Interviewer: The site on this Nocardia YbaB/EbfC family nucleoid-associated protein mixes hydrophobic side chains, exposed backbone and charges of both signs. How does a 77-residue minibinder cover the oily parts while satisfying the polar ones?

The target is: MPTRVIRLSRRNFDRGTTLSRANGPDEIQRINEQLAGIRGSARAQDGSVSIVADVGGRIKDLWIADWAVEQHGTQRLAEIIIDKHRTALAAAHDEALRVFDAPEGSRAPQL

The starting binder is: SEEEERLKRRIIALIDAFIAGDEEKLKVVVEEAKEEVRRNGSSSAKRFRELLKNLLKELAKESDAPYARAALEELEA

Modelled complex:
């Protein structure tokens, strides 16, 4: 459910906890804009399907090879598409964790 | 091609409607696929309908979403 992601602060991500730590409406707006920009992608290893999704699972790009329907048939192709959509969504969620896991002002060397 | 772009748009519309829980949009996608087979009857239109059916079946595996089963039944009708 996309509301879980929107409601997270940086470290409250894994349980769907509320976003109670945001500093007023401007910070909530900034967080939502960052979440909206996050993408995950996945490709089938045979090159038949490529897909990009956002953290809500909306498809931002879909590529299906011209030969994919004839090579795989409709059942196998549907399985590939849904599997790669799931993988792309997981990648988007992992990227969201990286963006919101680091404290503000923290850089590669932590103190 | 135009046919491939139409395929992509309908797949996107199906999955986006499913994720949003938008039962009415799912019905629209399903009805459009059925109508194309009725009007066109080509093997391409029929393969496309079968692909959408199989996508719905895959989506329904994850879910307690009765609207996915309803959309699948309507597509098969």
């Amino acid at each position: 459910m996309p509301t879980r992601v929107i409601r997270l602060s940086r470290r409250n991500f894994d349980r769907g906890t509320t976003l109670s730590r945001a500093n007023g409406p401007d910070e909530i707006q900034r967080i939502n804009e960052q979440l909206a920009g996050i993408r995950g992608s996945a490709r089938a290893q045979d090159g038949s399907v490529s897909i990009v999704a956002d953290v809500g699972g909306r498809i931002k790009d879909l590529w299906i090879a011209d030969w994919a329907v004839e090579q795989h048939g409709t059942q196998r192709l549907a399985e590939i598409i849904i599997d790669k959509h799931r993988t792309a969504l997981a990648a988007a969620h992992d990227e969201a964790l990286r963006v919101f896991d680091a404290p503000e002002g923290s850089r590669a060397p932590q103190l | 091609s135009e046919e491939e772009e139409r395929l992509k748009r309908r797949i996107i519309a199906l999955i986006d409607a499913f994720i949003a829980g938008d039962e009415e949009k799912l019905k629209v996608v399903v009805e459009e696929a059925k109508e194309e087979v009725r009007r066109n009857g080509s093997s391409s239109a029929k393969r496309f309908r079968e692909l959408l059916k199989n996508l719905l079946k895959e989506l329904a595996k994850e879910s307690d979403a009765p609207y996915a089963r309803a959309a699948l039944e309507e597509l098969e009708a």

Designer: Its helix 1 lies mainly along a target loop and strand, and its helix 3 against the target's helical surface. All structures and binding outcomes here are computed predictions, not measurements.

Interviewer: On binder helix 3, Glu50 touches target Thr74, Asn54 hydrogen-bonds to it, and Glu58 meets target Ala78, Glu79 and Ile82. How does E50V+N54H+E58Y alter recognition?

Designer: Predicted recognition worsens sharply, and no reliable pose emerges. Losing the hydrogen bond may contribute, but the replacements cannot be separated.

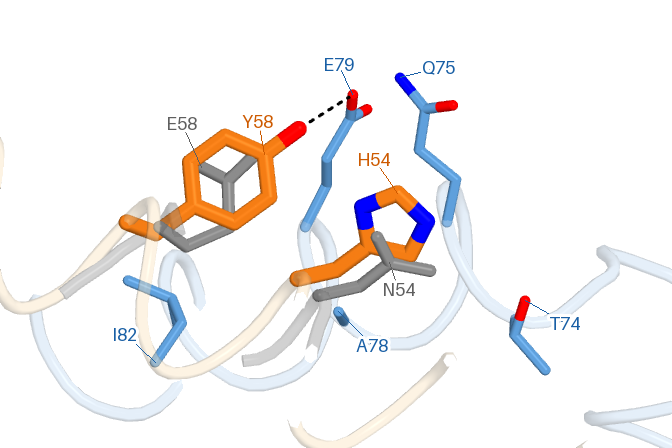
E58Y and N54H near target Thr74, Glu79 and Ile82, with old side chains gray, new ones orange and target residues blue. Dashes in these pictures mark polar contacts in a single prediction; the text counts only contacts that most of the models share.

Interviewer: Binder Ile19 touches target Gly57 and His85, Leu51 touches target Thr74, Leu77 and Ala78, and Leu59 touches target Ile82. Does I19V+L51M+L59Y reduce affinity?

Designer: Yes, predicted affinity falls steeply. Val19 loses target His85, Met51 loses target Ala78, and although Tyr59 keeps target Ile82, binder Ile15 loses it. The hydrophobic surfaces probably fit less closely.

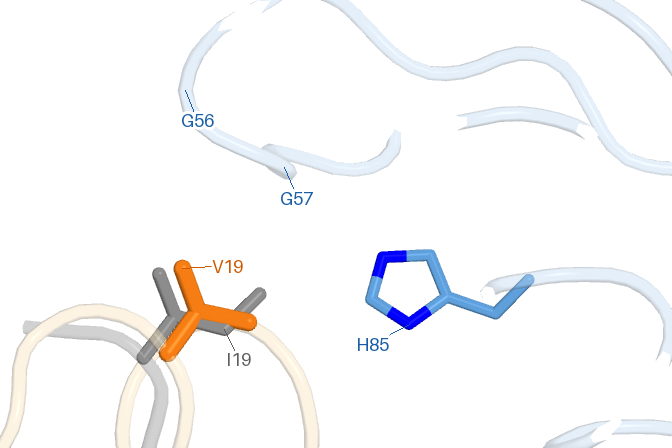
I19V beside target Gly56, Gly57 and His85.

Interviewer: Binder Ile15 meets target Ile59, Ile82 and His85, Asp16 hydrogen-bonds to the target's Ile59 backbone, and Arg47 rests on target Val69. Does I15W+D16L+R47Y weaken binding?

Designer: Yes, greatly in the prediction, which leaves the pose uncertain. Tryptophan may be too bulky, and leucine's side chain cannot hydrogen-bond.

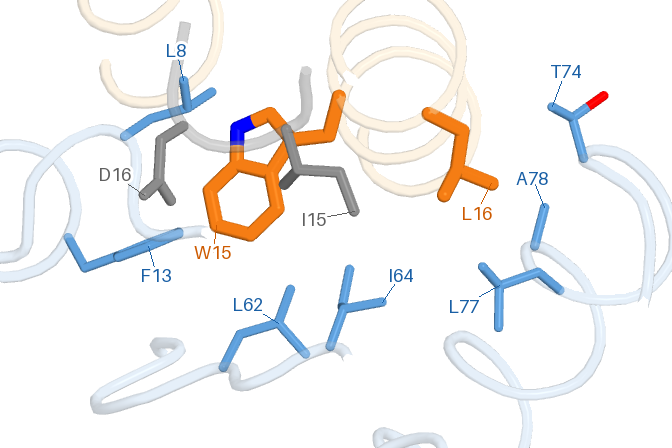
I15W and D16L with target residues including Leu62, Ile64 and Leu77.

Interviewer: Besides bonding to that backbone, binder Asp16 on helix 1 touches target Arg58. How does D16N alter recognition?

Designer: Predicted recognition improves, making this mutant the current lead. Asn16 keeps both interactions and adds packing against target Ile59. A neutral amide can donate as well as accept hydrogen bonds, and probably costs less to bury against this loop than a carboxylate.

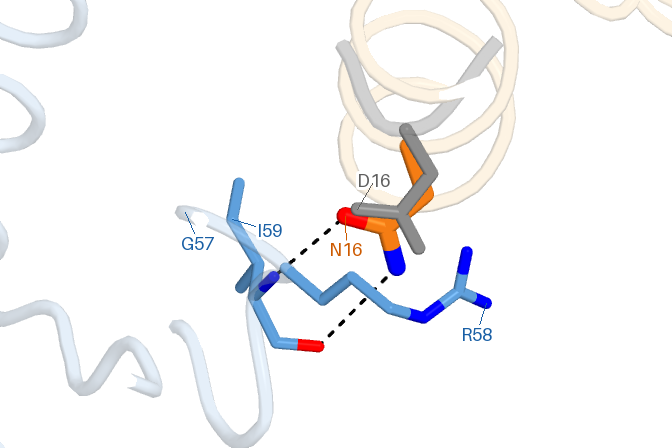
D16N beside target Gly57, Arg58 and Ile59.

Interviewer: Binder Glu50 leans on target Thr74. Does E50D reduce affinity?

Designer: No, predicted affinity seems steady. The shorter acid still reaches Thr74, so the extra length appears unnecessary. The current lead keeps Glu50.

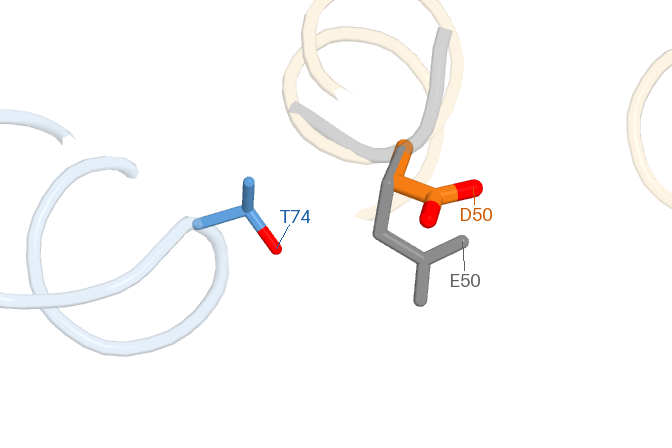
E50D beside target Thr74.

Interviewer: Ile11, on binder helix 1, sits against target Leu62 and Ile81. Does I11Q weaken binding?

Designer: Yes, modelled binding is far weaker. Gln11 only grazes Leu62 and loses Ile81, while binder Ile15 loses target His85. A polar amide seems poorly suited to this hydrophobic patch between strand and helix.

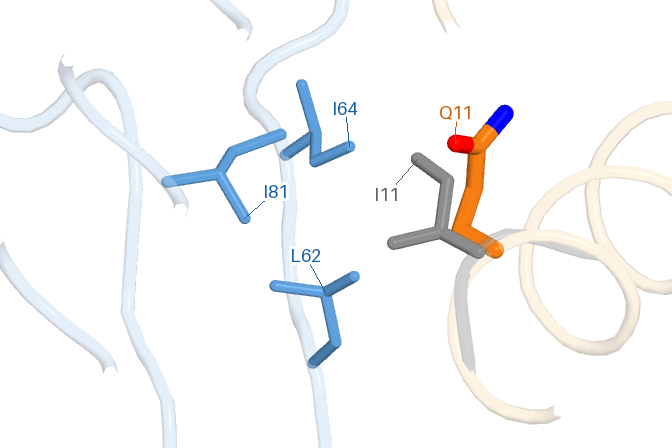
I11Q near target Leu62, Ile64 and Ile81.

Interviewer: Binder Asn16 contacts target Arg58 and Ile59, bonding to the latter's backbone. How does N16V alter recognition?

Designer: Predicted recognition becomes much worse, with no dependable pose. Valine is branched near the backbone and has no polar group, which suggests that this position needs its hydrogen bond.

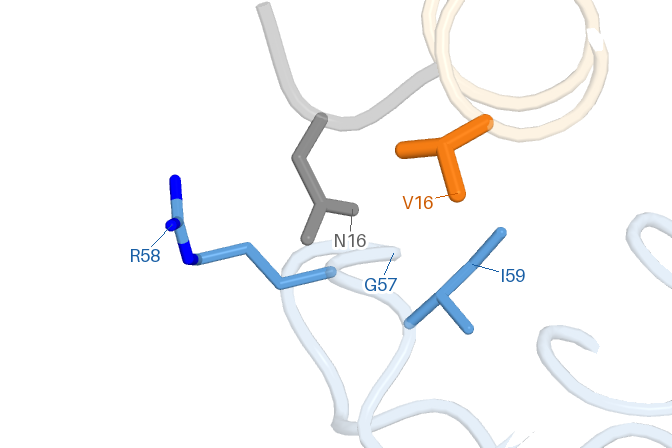
N16V laid onto the earlier design's pose, beside target Gly57, Arg58 and Ile59.

Interviewer: Binder Glu4 lies near the like-charged target Asp66. Lys8 touches target Leu62 and forms a salt bridge with target Asp61, as binder Glu62 does with target Arg86. Does E4M+K8Q+E62R reduce affinity?

Designer: No, predicted affinity increases, and this becomes the current lead, retaining D16N. Met4 meets target Ile64 and Asp66. Gln8 lies along target Leu62, Trp63 and Ile64, hydrogen-bonding to the Ile64 backbone. Arg62 touches target Ile82 and, despite their shared charge, Arg86. Binder Ile15 loses target His85. Better strand contacts and less repulsion at Asp66 may outweigh the lost salt bridges, but no single replacement can take the credit.

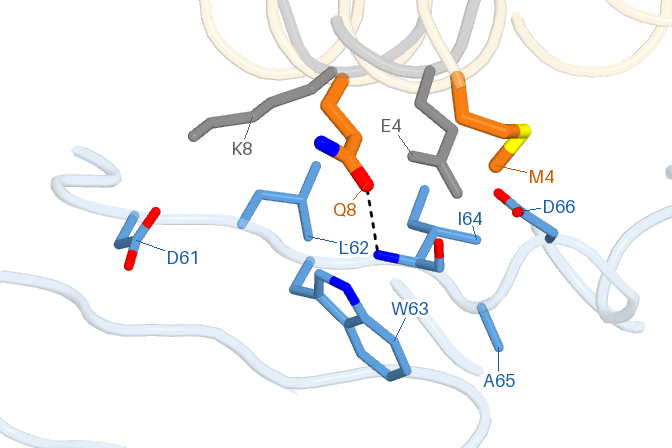
K8Q and E4M along target Asp61 through Asp66.

Interviewer: Binder Met4 touches target Ile64 and Asp66, Ile12 touches target Ile59 and Leu62, and Ile19 touches target Gly57. Does M4Q+I12T+I19V weaken binding?

Designer: No, predicted binding looks unaffected, and the current lead stays. Gln4 hydrogen-bonds to the target backbone at Ile64 and Ala65, Thr12 loses target Leu62, and Val19 adds target Arg58. Binder Ile15 regains target Ile82 and His85, while binder Glu58 loses a hydrogen bond to target Gln75. Gains and losses may cancel.

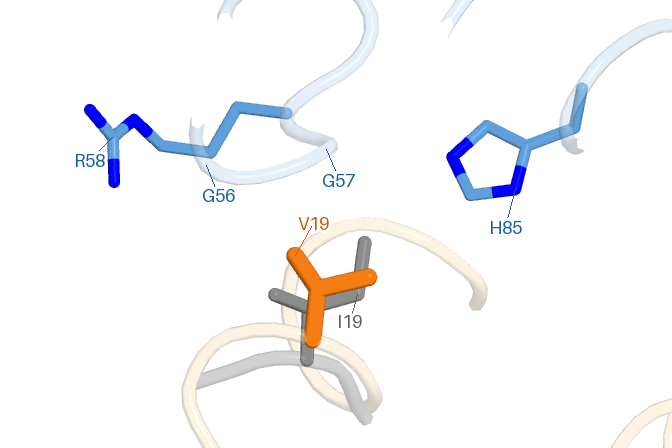
I19V near target Gly57, Arg58 and His85.

Interviewer: Binder Ser1 brushes target Asp66, while Asn16 and Ile19 hold the target loop from Gly57 to Ile59. How does S1Y+N16Y+I19Y alter recognition?

Designer: It is predicted to worsen greatly. Tyr1 makes no lasting contact, Tyr16 keeps target Arg58 but loses the backbone bond, and Tyr19 shifts to target His85. Helix 3 also loses contacts. The rings may be too large for this loop.

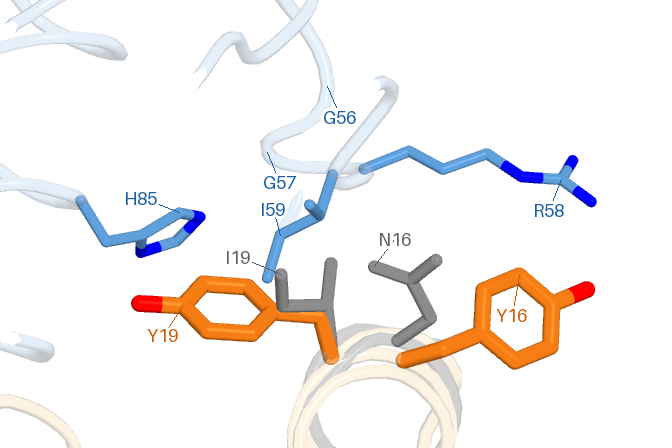
I19Y and N16Y near target Gly57, Arg58, Ile59 and His85.

Interviewer: Binder Ile15 meets target Ile59, Ile19 meets target Gly57, and Leu51 meets target Thr74, Leu77 and Ala78. Does I15H+I19T+L51E reduce affinity?

Designer: Yes, expected affinity drops sharply, and the binder's placement is uncertain. Putting polar or charged groups on hydrophobic surfaces probably costs them water without supplying new partners.

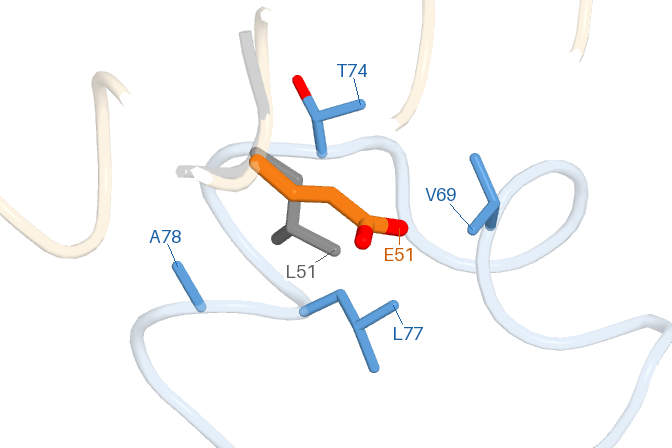
L51E near target Val69, Thr74, Leu77 and Ala78.

Interviewer: Arg47, on binder helix 3, touches target Val69 and forms a salt bridge with target Glu70. Does R47K weaken binding?

Designer: No, computed binding looks unaffected. Lysine preserves both interactions, so either long, positive side chain seems adequate. The current lead keeps arginine.

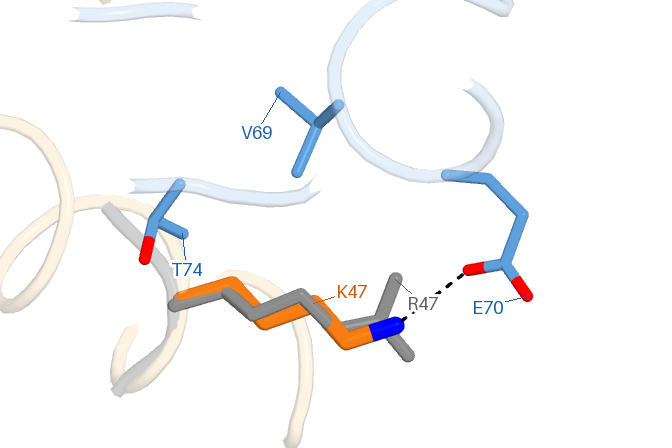
R47K near target Val69, Glu70 and Thr74.

Interviewer: Binder Met4 rests against target Ile64 and Asp66. How does M4Q alone alter recognition?

Designer: Predicted recognition is essentially unchanged, so Met4 stays. Gln4 touches Asp66 and bonds to the target backbone at Ile64 and Ala65, while binder Glu58 loses its bond to target Gln75. Hydrogen bonding can apparently substitute for packing here.

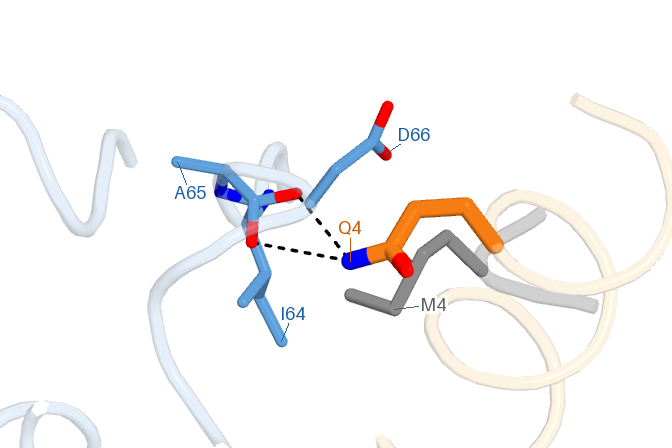
M4Q beside target Ile64, Ala65 and Asp66.

Interviewer: Binder Ser1 grazes target Asp66, Ile15 touches target Ile59, and Arg47 pairs with target Glu70. Does S1R+I15P+R47D reduce affinity?

Designer: Yes, by a large predicted margin. Arg1 finds no stable partner, and Asp47 loses the salt bridge. Pro15 still touches Ile59, but binder Met4, Gln8 and Ile11 all lose packing. Proline may distort helix 1, and the charge reversal may add to the damage.

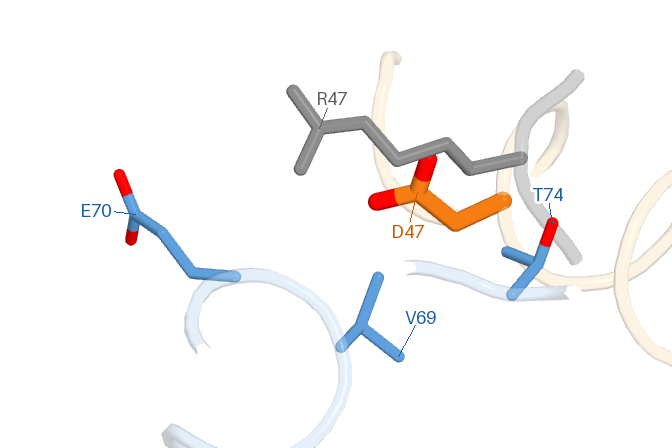
R47D near target Val69, Glu70 and Thr74.

Interviewer: Glu76, on binder helix 4, has no persistent target contact. Does E76L weaken binding?

Designer: No, predicted binding holds level. Leucine makes no lasting contact either, probably because it lies outside the interface, and it is not carried forward.

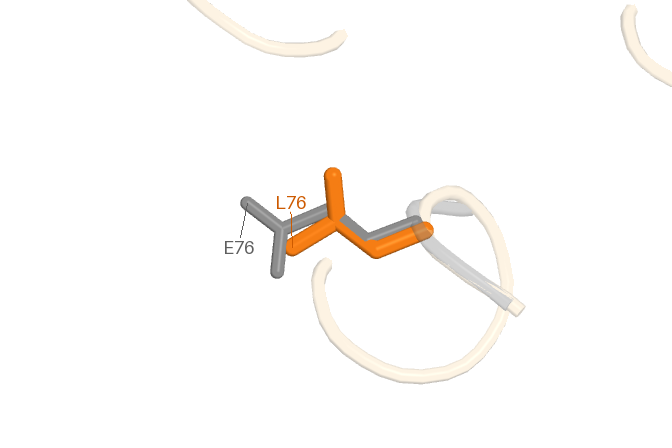
E76L, with no target residue close enough to be drawn.

Interviewer: Binder Gln8 bonds to the target's Ile64 backbone, Ile12 touches target Ile59 and Leu62, and Leu51 touches target Thr74, Leu77 and Ala78. How does Q8L+I12V+L51R alter recognition?

Designer: Modelled recognition worsens severely, without a trustworthy pose. Removing the amide, trimming a hydrophobic side chain or burying a charge could each contribute.

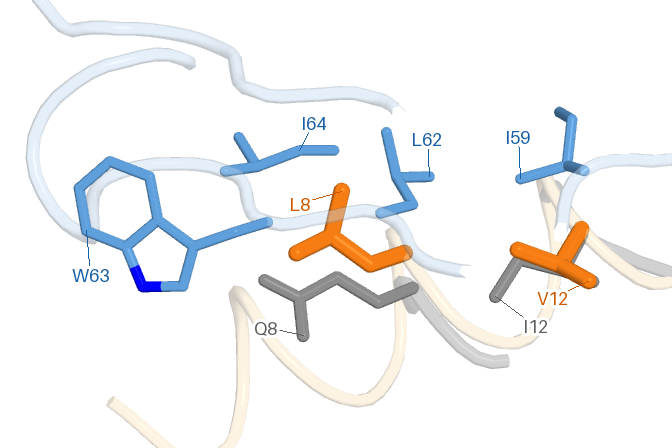
Q8L and I12V laid onto the earlier design's pose, near target Ile59, Leu62, Trp63 and Ile64.

Interviewer: Phe48, on binder helix 3, only just reaches target Val69. Does F48Y reduce affinity?

Designer: No, predicted affinity seems steady. Tyr48 sits more fully against Val69, but that contact brings no evident gain, and Phe48 stays.

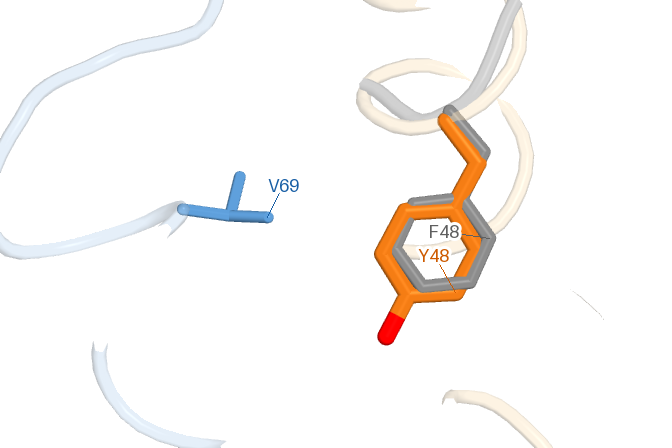
F48Y beside target Val69.

Interviewer: Binder Ile11 spans target Leu62 and Ile81. Does I11V weaken binding?

Designer: No, predicted binding looks unaffected, and the current lead stands. Val11 keeps Leu62 but loses Ile81. Since glutamine fares so much worse, hydrophobic character seems to matter more than reach.

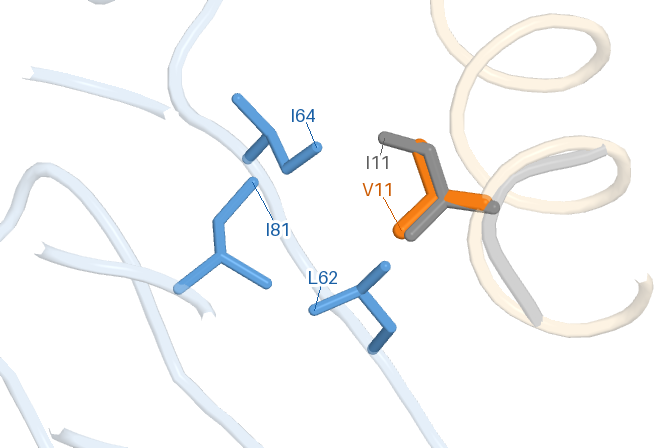
I11V near target Leu62, Ile64 and Ile81.

Interviewer: Which design comes out best overall?

Designer: The one carrying E4M+K8Q+D16N+E62R, which has a confidently modelled interface and is predicted to bind better than the start.

Its sequence is: SEEMERLQRRIIALINAFIAGDEEKLKVVVEEAKEEVRRNGSSSAKRFRELLKNLLKELAKRSDAPYARAALEELEA

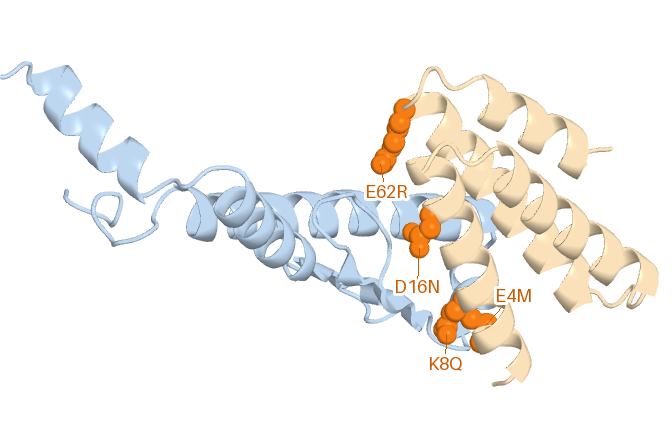
The whole final complex, with the target pale blue, the binder pale orange and side chains that differ from the start as orange spheres.

Interviewer: What does this target want from a binder?

Designer: The predictions favor hydrophobic packing flanked by neutral amides that bond to the target's backbone. The clearest evidence is for asparagine at binder position 16, facing target Ile59, and isoleucine or valine at 11, facing target Leu62. Binder Gln8, facing target Ile64, is supported only together with Met4 and Arg62, and glutamine serves about as well at 4.

They also favor keeping aliphatic side chains at binder positions 12, 15, 19, 51 and 59, though that evidence comes from combined replacements, and one mutant tolerates Thr12 with Val19. Binder Leu55 joins this packing but is never varied. Arginine or lysine suits position 47, opposite target Glu70, while the replacements at 48, 50 and 76 offer no gain. Avoid a polar side chain at 11 or losing the hydrogen bond at 16 and, less certainly, bulky rings against the target loop, proline within helix 1 or a charge at 51.